A minibinder for the bacterial glycine cleavage system H protein

Target sequence: MPDLSGMRFSQSHEWVKTDGDSATVGITEYAQSQLGDVIYLELPNVGQTLEQGGKLGVIESVKAASDLYSPVAGQVSEVNQELKEHPEYVNQDPYGKGWIIKLAGVKDNSALFDAKAYDAFVQGQSGS

Starting binder, 64 residues: NEEERPGGGWLTRREKEAAKQILTQIATILREEQKKVPEGSERYEFLRSLFELVIEIYAIVLAQ

In silico complex, binder last:
Amino acid sequence: MPDLSGMRFSQSHEWVKTDGDSATVGITEYAQSQLGDVIYLELPNVGQTLEQGGKLGVIESVKAASDLYSPVAGQVSEVNQELKEHPEYVNQDPYGKGWIIKLAGVKDNSALFDAKAYDAFVQGQSGS
Amino acid sequence: NEEERPGGGWLTRREKEAAKQILTQIATILREEQKKVPEGSERYEFLRSLFELVIEIYAIVLAQ
Repeated sequence: MPDLSGMRFSQSHEWVKTDGDSATVGITEYAQSQLGDVIYLELPNVGQTLEQGGKLGVIESVKAASDLYSPVAGQVSEVNQELKEHPEYVNQDPYGKGWIIKLAGVKDNSALFDAKAYDAFVQGQSGS
Repeated sequence: NEEERPGGGWLTRREKEAAKQILTQIATILREEQKKVPEGSERYEFLRSLFELVIEIYAIVLAQ
């Protein structure tokens, strides 16, 4: 199991890892498993400003298309250009090579789960 | 000289991975071309239809 300490998670299954006022964002292992093979991503523009919970793009898989939401507010500083030709990196390595955007000027990331709380949240969603 | 078939399907692992890679590249081209034309135009709808067909073929490949 990868070490997810220091990461925070949203209810829409995006992760964020911060370093100072910058952050890297992607989707969780759970999210990629539910989507199946990722075929295409619509990525934001570098320089775009996102609010916490704001739409950052779209991910399309063999099963479905889903909107992606930023777990934190900030300005897009990088997009993972490798995902244009290698969207499967999202499936293969969602916390590493499958990263989607980087943000600068990141503000408070309150209202996000730590890894333990996120795991409990995911388990509760499948329960009845 | 072909790899073993996964799950008893009709494609080897190499054929399956190659098909998935090619279909993904086609899907990307179709989405990028869609962005260049007005939504609702005949060309937009044609490109959208081709993308959906590529996804259907991809699903068939996965089932192999």

The site on the H protein centered on the strand residues Ile39, Tyr40 and Glu60 and the loop residues Asp37 and Val62, a mix of hydrophobic surface and negative charge. From the binder's first helix, Lys20 formed a salt bridge with target Asp37, and Thr24 rested on Pro87. Binder Thr28 and Arg31 lay against Tyr40, Glu32 and Lys35 hydrogen-bonded to it, and Arg31 also paired with Glu60. From the second helix, Phe51 met target Glu60, Ile55 and Tyr58 covered Ile39 and Val62, and Leu62 leaned on Val62. Binder Tyr58 also lay against Asp37 and hydrogen-bonded to it.

All structures and changes in binding described here were computed, and none was measured. Each step made one or more swaps in the reference, meaning the best binder up to that point.

Step 1 combined K20L, R31K, E32V and F51R, and computed binding went down sharply. The variant could not be placed reliably on the target. The swaps removed the side chains that had paired with target Asp37, hydrogen-bonded to Tyr40 and lain against Glu60, so the damage could not be assigned to any one of them.

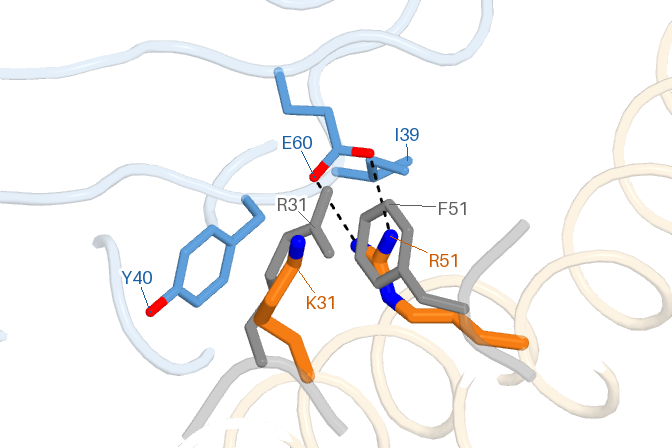
R31K and F51R near target Ile39, Tyr40 and Glu60, with old side chains in gray, new ones in orange and target residues in blue. The close-ups each come from a single predicted structure, whose polar contacts are dashed; the description keeps to bonds found in a majority of the models.

With K20N, F51L, Y58D and L62I in step 2, predicted binding was far weaker, and no dependable binding arrangement emerged. Y58D replaced a ring that had covered target Asp37, Ile39 and Val62 with a short acid that Asp37 might repel. That was a plausible cause, though the same variant also gave up the charge of binder Lys20.

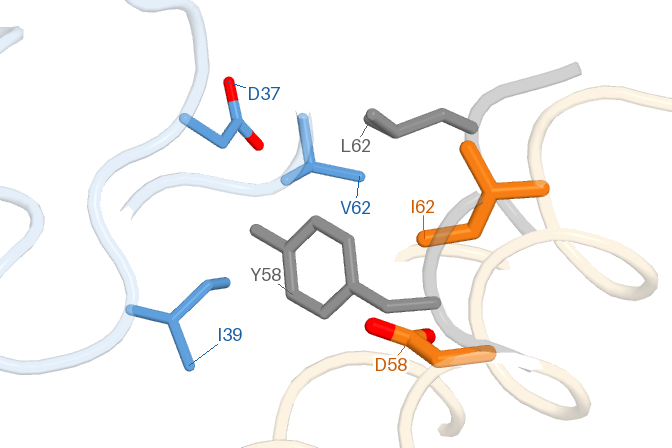
Y58D and L62I, laid onto the earlier design's pose, with target Asp37, Ile39 and Val62.

Step 3, K20L with T28F, was predicted to impair binding. The new Phe28 kept the threonine's contact with target Tyr40 and also reached Lys84. Leu20, however, lost the salt bridge to target Asp37 and found no lasting partner, while binder Leu62 came away from Val62. Whatever the ring added, it apparently did not cover these losses.

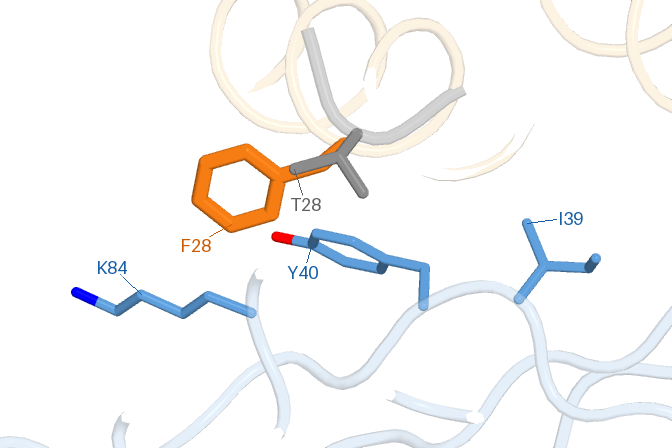
T28F beside target Ile39, Tyr40 and Lys84.

In step 4, I55K left computed binding about level. The lysine lay on target Ile39 and Val62 as the isoleucine had, and binder Phe51 picked up a contact with Ile39. Lysine has a long hydrocarbon stem below its charge, which probably stood in for the branched side chain. The swap was not kept.

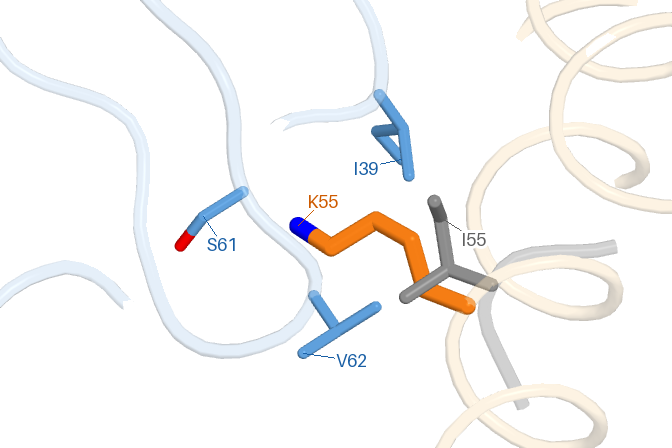
I55K with target Ile39, Ser61 and Val62.

Q21R, in step 5, made no appreciable difference to predicted binding. Neither glutamine nor arginine at this first-helix position held a persistent contact with the target, so the added charge had no evident partner. The starting design remained the reference.

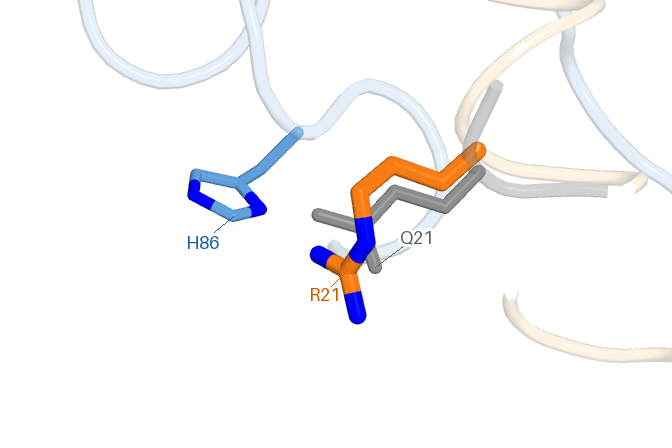
Q21R shown with target His86.

Step 6 introduced T24R, T28R, R31L and A59R, a set computed to be strongly unfavorable. The binder's position became uncertain, leaving only the old contacts as a guide. Long arginines may have been hard to fit where threonines had met target Pro87 and Tyr40, and Leu31 could not pair with Glu60. Binder Ala59 had only grazed target Val62, and its swap could not be judged separately.

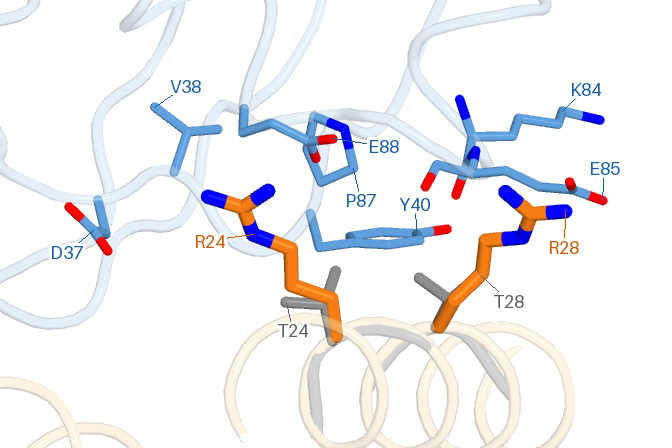
T24R and T28R, laid onto the earlier design's pose, among target residues including Asp37, Tyr40, Lys84 and Pro87.

Step 7 made the single swap E32Q, and the modelled interface deteriorated badly, with no trustworthy placement of the binder. Glu32, on the first helix, had hydrogen-bonded to target Tyr40. Glutamine is nearly the same size and can also hydrogen-bond, but it is neutral, so the result suggested that the charged carboxylate itself mattered here.

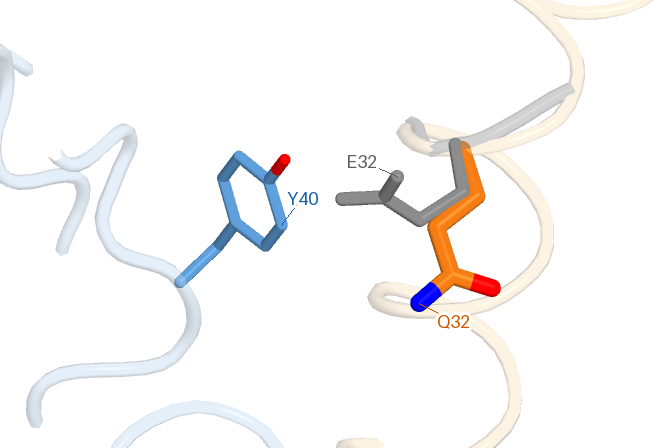
E32Q, laid onto the earlier design's pose, next to target Tyr40.

Step 8 paired Q21R with A59R, and computed binding went up. Where Ala59 on the second helix had scarcely reached target Val62, Arg59 hydrogen-bonded to its backbone, although binder Ile55 lost its own contact with that valine. Arg21 still had no regular partner and had changed little on its own in step 5, which pointed to Arg59 as the likely source of the gain. Arginine suits such a role because it carries hydrogen-bond donors at the end of a long, flexible chain. Both swaps entered the reference.

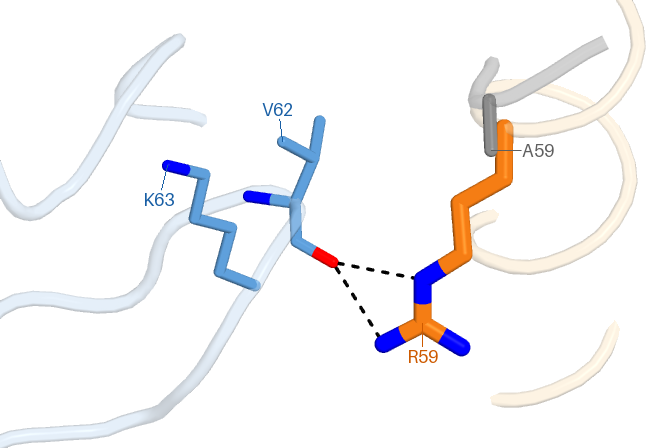
A59R beside target Val62 and Lys63.

R31P and K35A followed in step 9 and were predicted to impair binding severely. No well-defined complex was obtained. Both original side chains had engaged target Tyr40, and Arg31 had also bridged to Glu60. Proline lacks the backbone NH that a helix needs, so it may have distorted the binder's first helix as well as removing contacts.

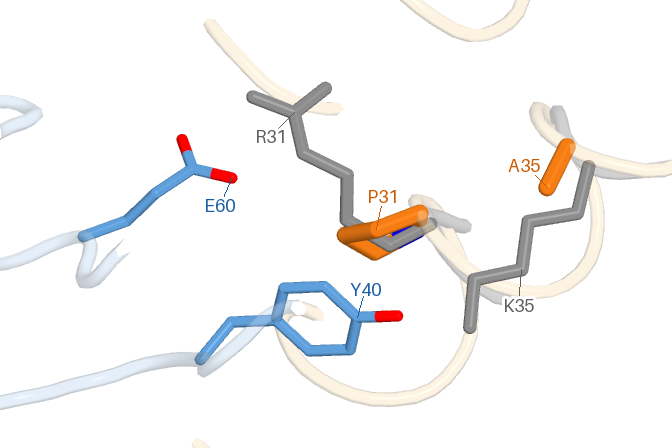
R31P and K35A, laid onto the earlier design's pose, with target Tyr40 and Glu60.

In step 10, T28G gave stronger predicted binding and was carried forward. Thr28 had pressed against target Tyr40, whereas the glycine only brushed it, so the contacts did not explain the gain. One possibility was that removing a branched side chain let the first helix sit more comfortably over the tyrosine.

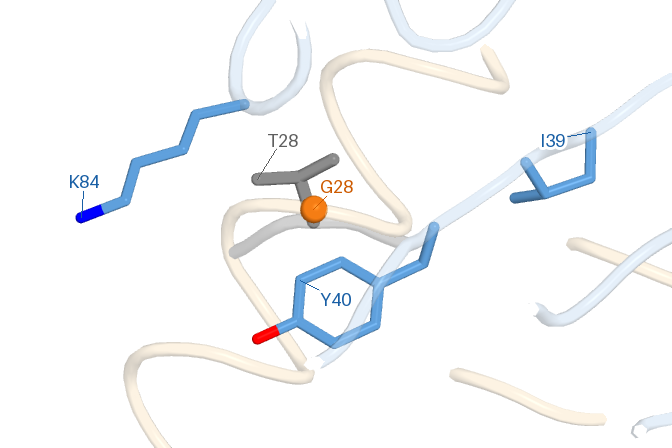
T28G near target Ile39, Tyr40 and Lys84.

Step 11 tried R31G, and the modelled interface neither improved nor deteriorated appreciably. The arginine's packing against target Tyr40 and its salt bridge to Glu60 disappeared, but the backbone of Gly31 hydrogen-bonded to Tyr40. Binder Arg48 took over the pairing with Glu60, and Phe51 settled against Tyr40 and Glu60. Meanwhile, binder Lys35 lost its hydrogen bond to Tyr40, and Thr24 lost a contact it had acquired with target Ile39. Gains and losses seemed to cancel, and the reference stayed as it was.

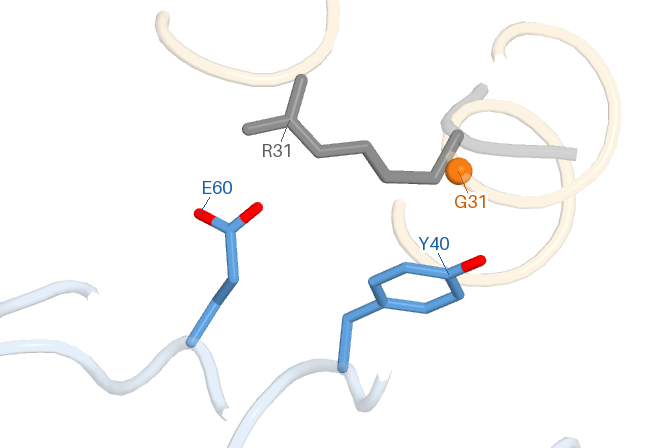
R31G with target Tyr40 and Glu60.

K35I, in step 12, was computed to be unfavorable. Isoleucine could not supply the lysine's hydrogen bond to target Tyr40 and made only glancing contact with Tyr40 and Glu42. Binder Phe51 regained its contact with Glu60, apparently too little to make up for the missing polar interaction.

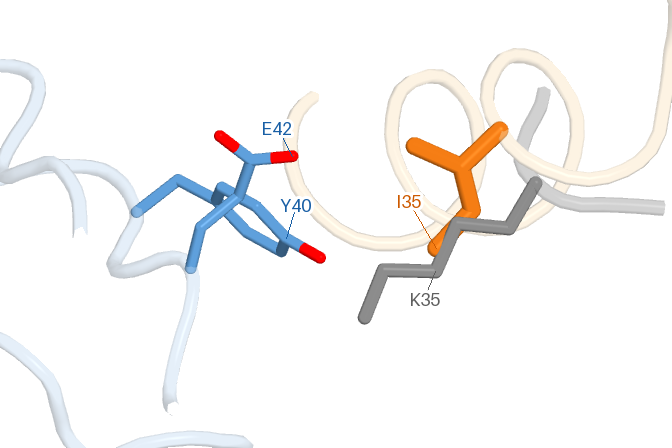
K35I near target Tyr40 and Glu42.

Step 13 joined R31G to E45R, and predicted binding held roughly steady. Much of the step 11 rearrangement recurred: the Gly31 backbone bonded to target Tyr40, Phe51 lay against that tyrosine, and Arg48 paired with Glu60. Binder Thr24 again left Ile39, and Lys35 traded its bond to Tyr40 for packing against target Glu42. Position 45, on the second helix, made no sustained contact with either charge. Neither swap was retained.

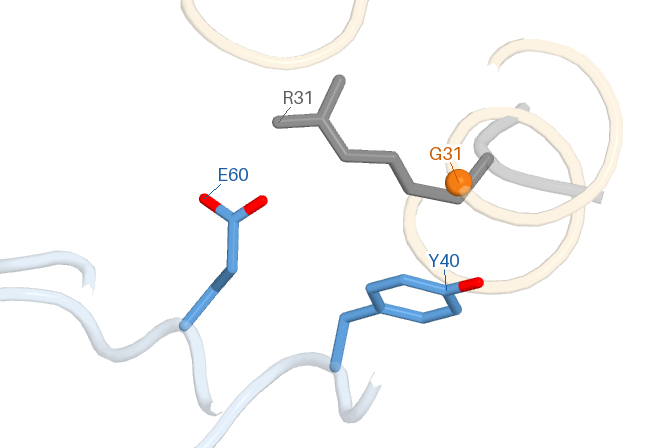
R31G alongside Tyr40 and Glu60 of the target.

With G8R, K20L, R43E and I55K in step 14, computed binding went down. Binder positions 8, in a loop, and 43, on the second helix, had no settled contact before or after. Lys55 met only target Ile39, whereas Ile55 in this reference touched both Ile39 and, once again, Val62. Binder Phe51 gained contact with Glu60. As in step 3, the salt bridge to target Asp37 vanished and binder Leu62 left Val62, which made K20L a suspect.

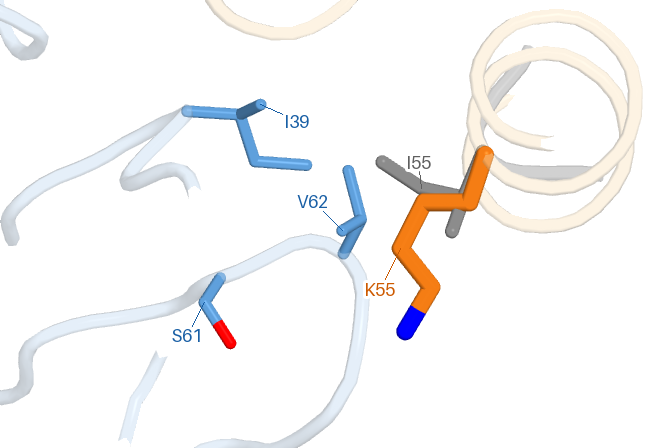
I55K beside target Ile39, Ser61 and Val62.

Step 15 brought G28I, R31H, Y58R and R59W, and predicted binding became much weaker. The variant had no convincing position on the target. It put a branched side chain back beside target Tyr40, replaced the arginines that had engaged Glu60 and the Val62 backbone, and removed the tyrosine that had spanned Asp37, Ile39 and Val62. Any of these could have contributed.

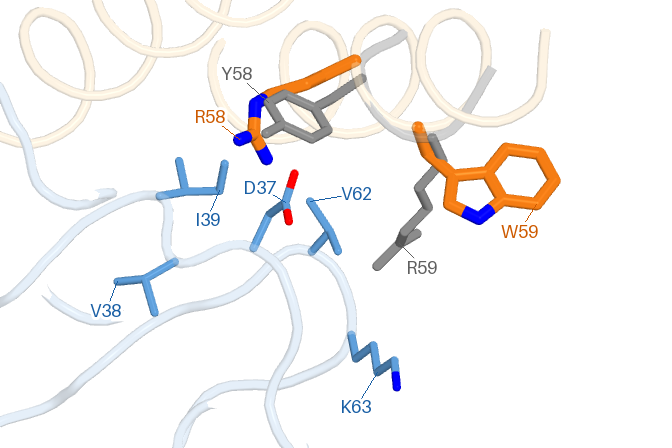
Y58R and R59W, laid onto the earlier design's pose, with target Asp37, Ile39, Val62 and their neighbors.

Step 16 made K20L alone, and the modelled interface deteriorated. Leucine lost the salt bridge to target Asp37 without forming anything stable in its place, and binder Leu62 again lifted from Val62. Since Leu62 sat on the other helix, the charge pair probably helped seat that whole end of the binder. This swap could have accounted for much of the decline in steps 3 and 14.

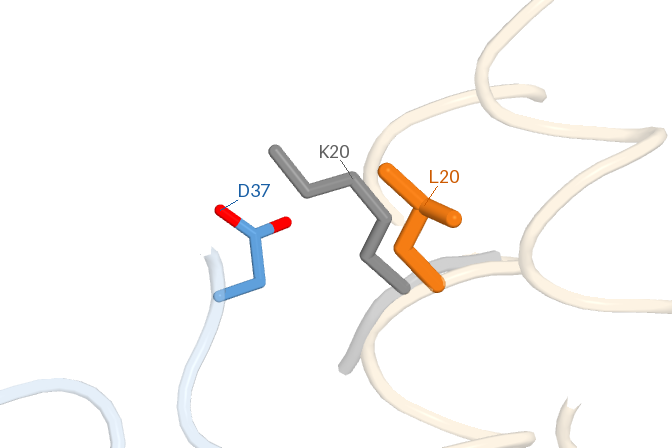
K20L next to target Asp37.

In step 17, R31G with K35I was computed to be about neutral. Gly31 made its backbone hydrogen bond to target Tyr40, and Ile35 now rested fully against Glu42. Binder Arg48 paired with Glu60, Phe51 met Tyr40 and Glu60, and Thr24 lost Ile39. K35I had been costly alone, but R31G had already cost Lys35 its hydrogen bond in steps 11 and 13, so there was presumably less to lose. The pair was not adopted.

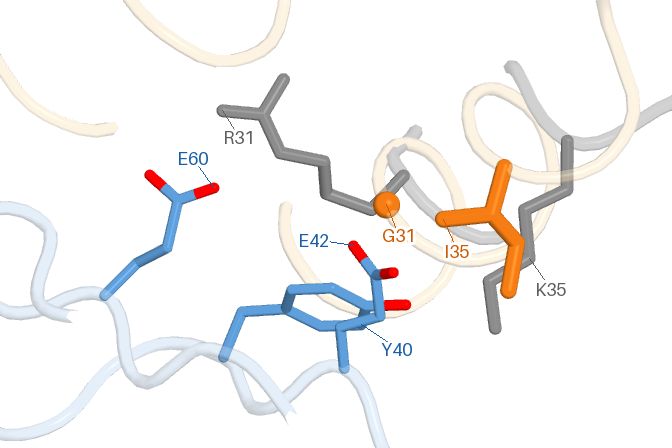
R31G and K35I with target Tyr40, Glu42 and Glu60.

Step 18 combined R31G, Q34M, K35I and I55K, and the modelled interface improved. Gly31, Ile35 and Arg48 engaged the target as in step 17. Lys55 preserved the isoleucine's packing against target Ile39 and Val62, and added a salt bridge to Glu60 and a hydrogen bond to the Ser61 backbone. Binder Ala27 and Phe51 gained contact with Ile39, while Leu62 lost Val62. Met34, like the glutamine before it, had no consistent partner. Lys55 had not made these polar contacts in steps 4 or 14, so removing Arg31 may have opened Glu60 to it, though no variant separated its contribution from that of Q34M. All four swaps were kept.

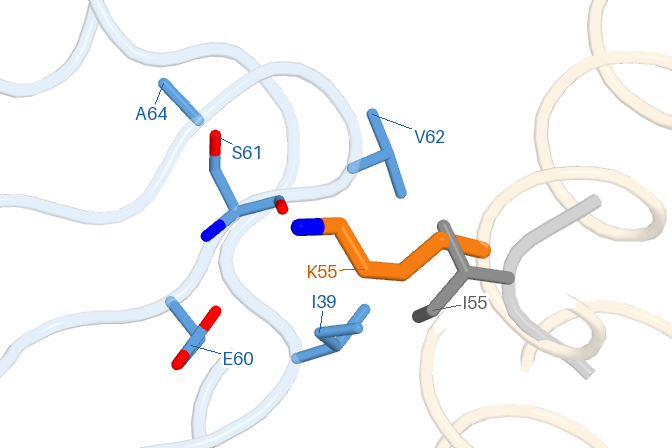
I55K among target Ile39, Glu60, Ser61, Val62 and Ala64.

The best design overall came from step 18 and carried Q21R, T28G, R31G, Q34M, K35I, I55K and A59R. Its predicted binding was far stronger than that of the starting binder, and its interface was modelled with confidence.

Final binder sequence: NEEERPGGGWLTRREKEAAKRILTQIAGILGEEMIKVPEGSERYEFLRSLFELVKEIYRIVLAQ

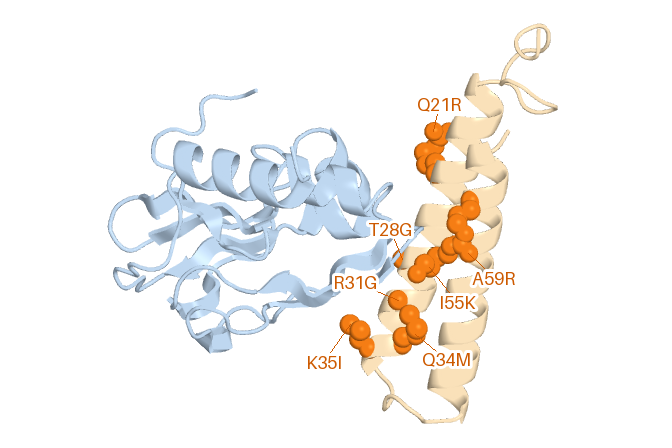
The whole final complex, with the target in pale blue, the binder in pale orange and side chains that differ from the start as orange spheres.

Taken together, the predictions favored a binder that covered target Ile39, Tyr40 and Val62 while offering positive charges to Asp37 and Glu60. On the first helix, single swaps supported a lysine at 20 for target Asp37, a glycine at 28 beside Tyr40 and, most strongly, a glutamate at 32. In the final model that glutamate lay against Tyr40, hydrogen-bonded to it and formed a salt bridge with target Lys84. The compact binder residues Thr24 and Ala27 sat against Ile39.

On the second helix, the predictions favored a long hydrogen-bond donor, Arg59, for the backbone of target Val62. Binder Phe51 and Tyr58 supplied aromatic packing, though they were only ever replaced alongside other residues. Lys55 appeared in an improved design only together with Gly31, Met34 and Ile35, in an arrangement where it shared target Glu60 with binder Arg48. Binder Glu52 remained close to that same acid, a possible repulsion that went untested.

The predictions argued against neutralizing binder Glu32, putting leucine at 20, or putting isoleucine at 35 while Arg31 remained. Bulky residues at 28, proline in the first helix and charged replacements for Tyr58 appeared only in combinations computed to be unfavorable, a less certain warning. Extra positive charge at 21 or 45, where it found no partner, brought no evident predicted benefit.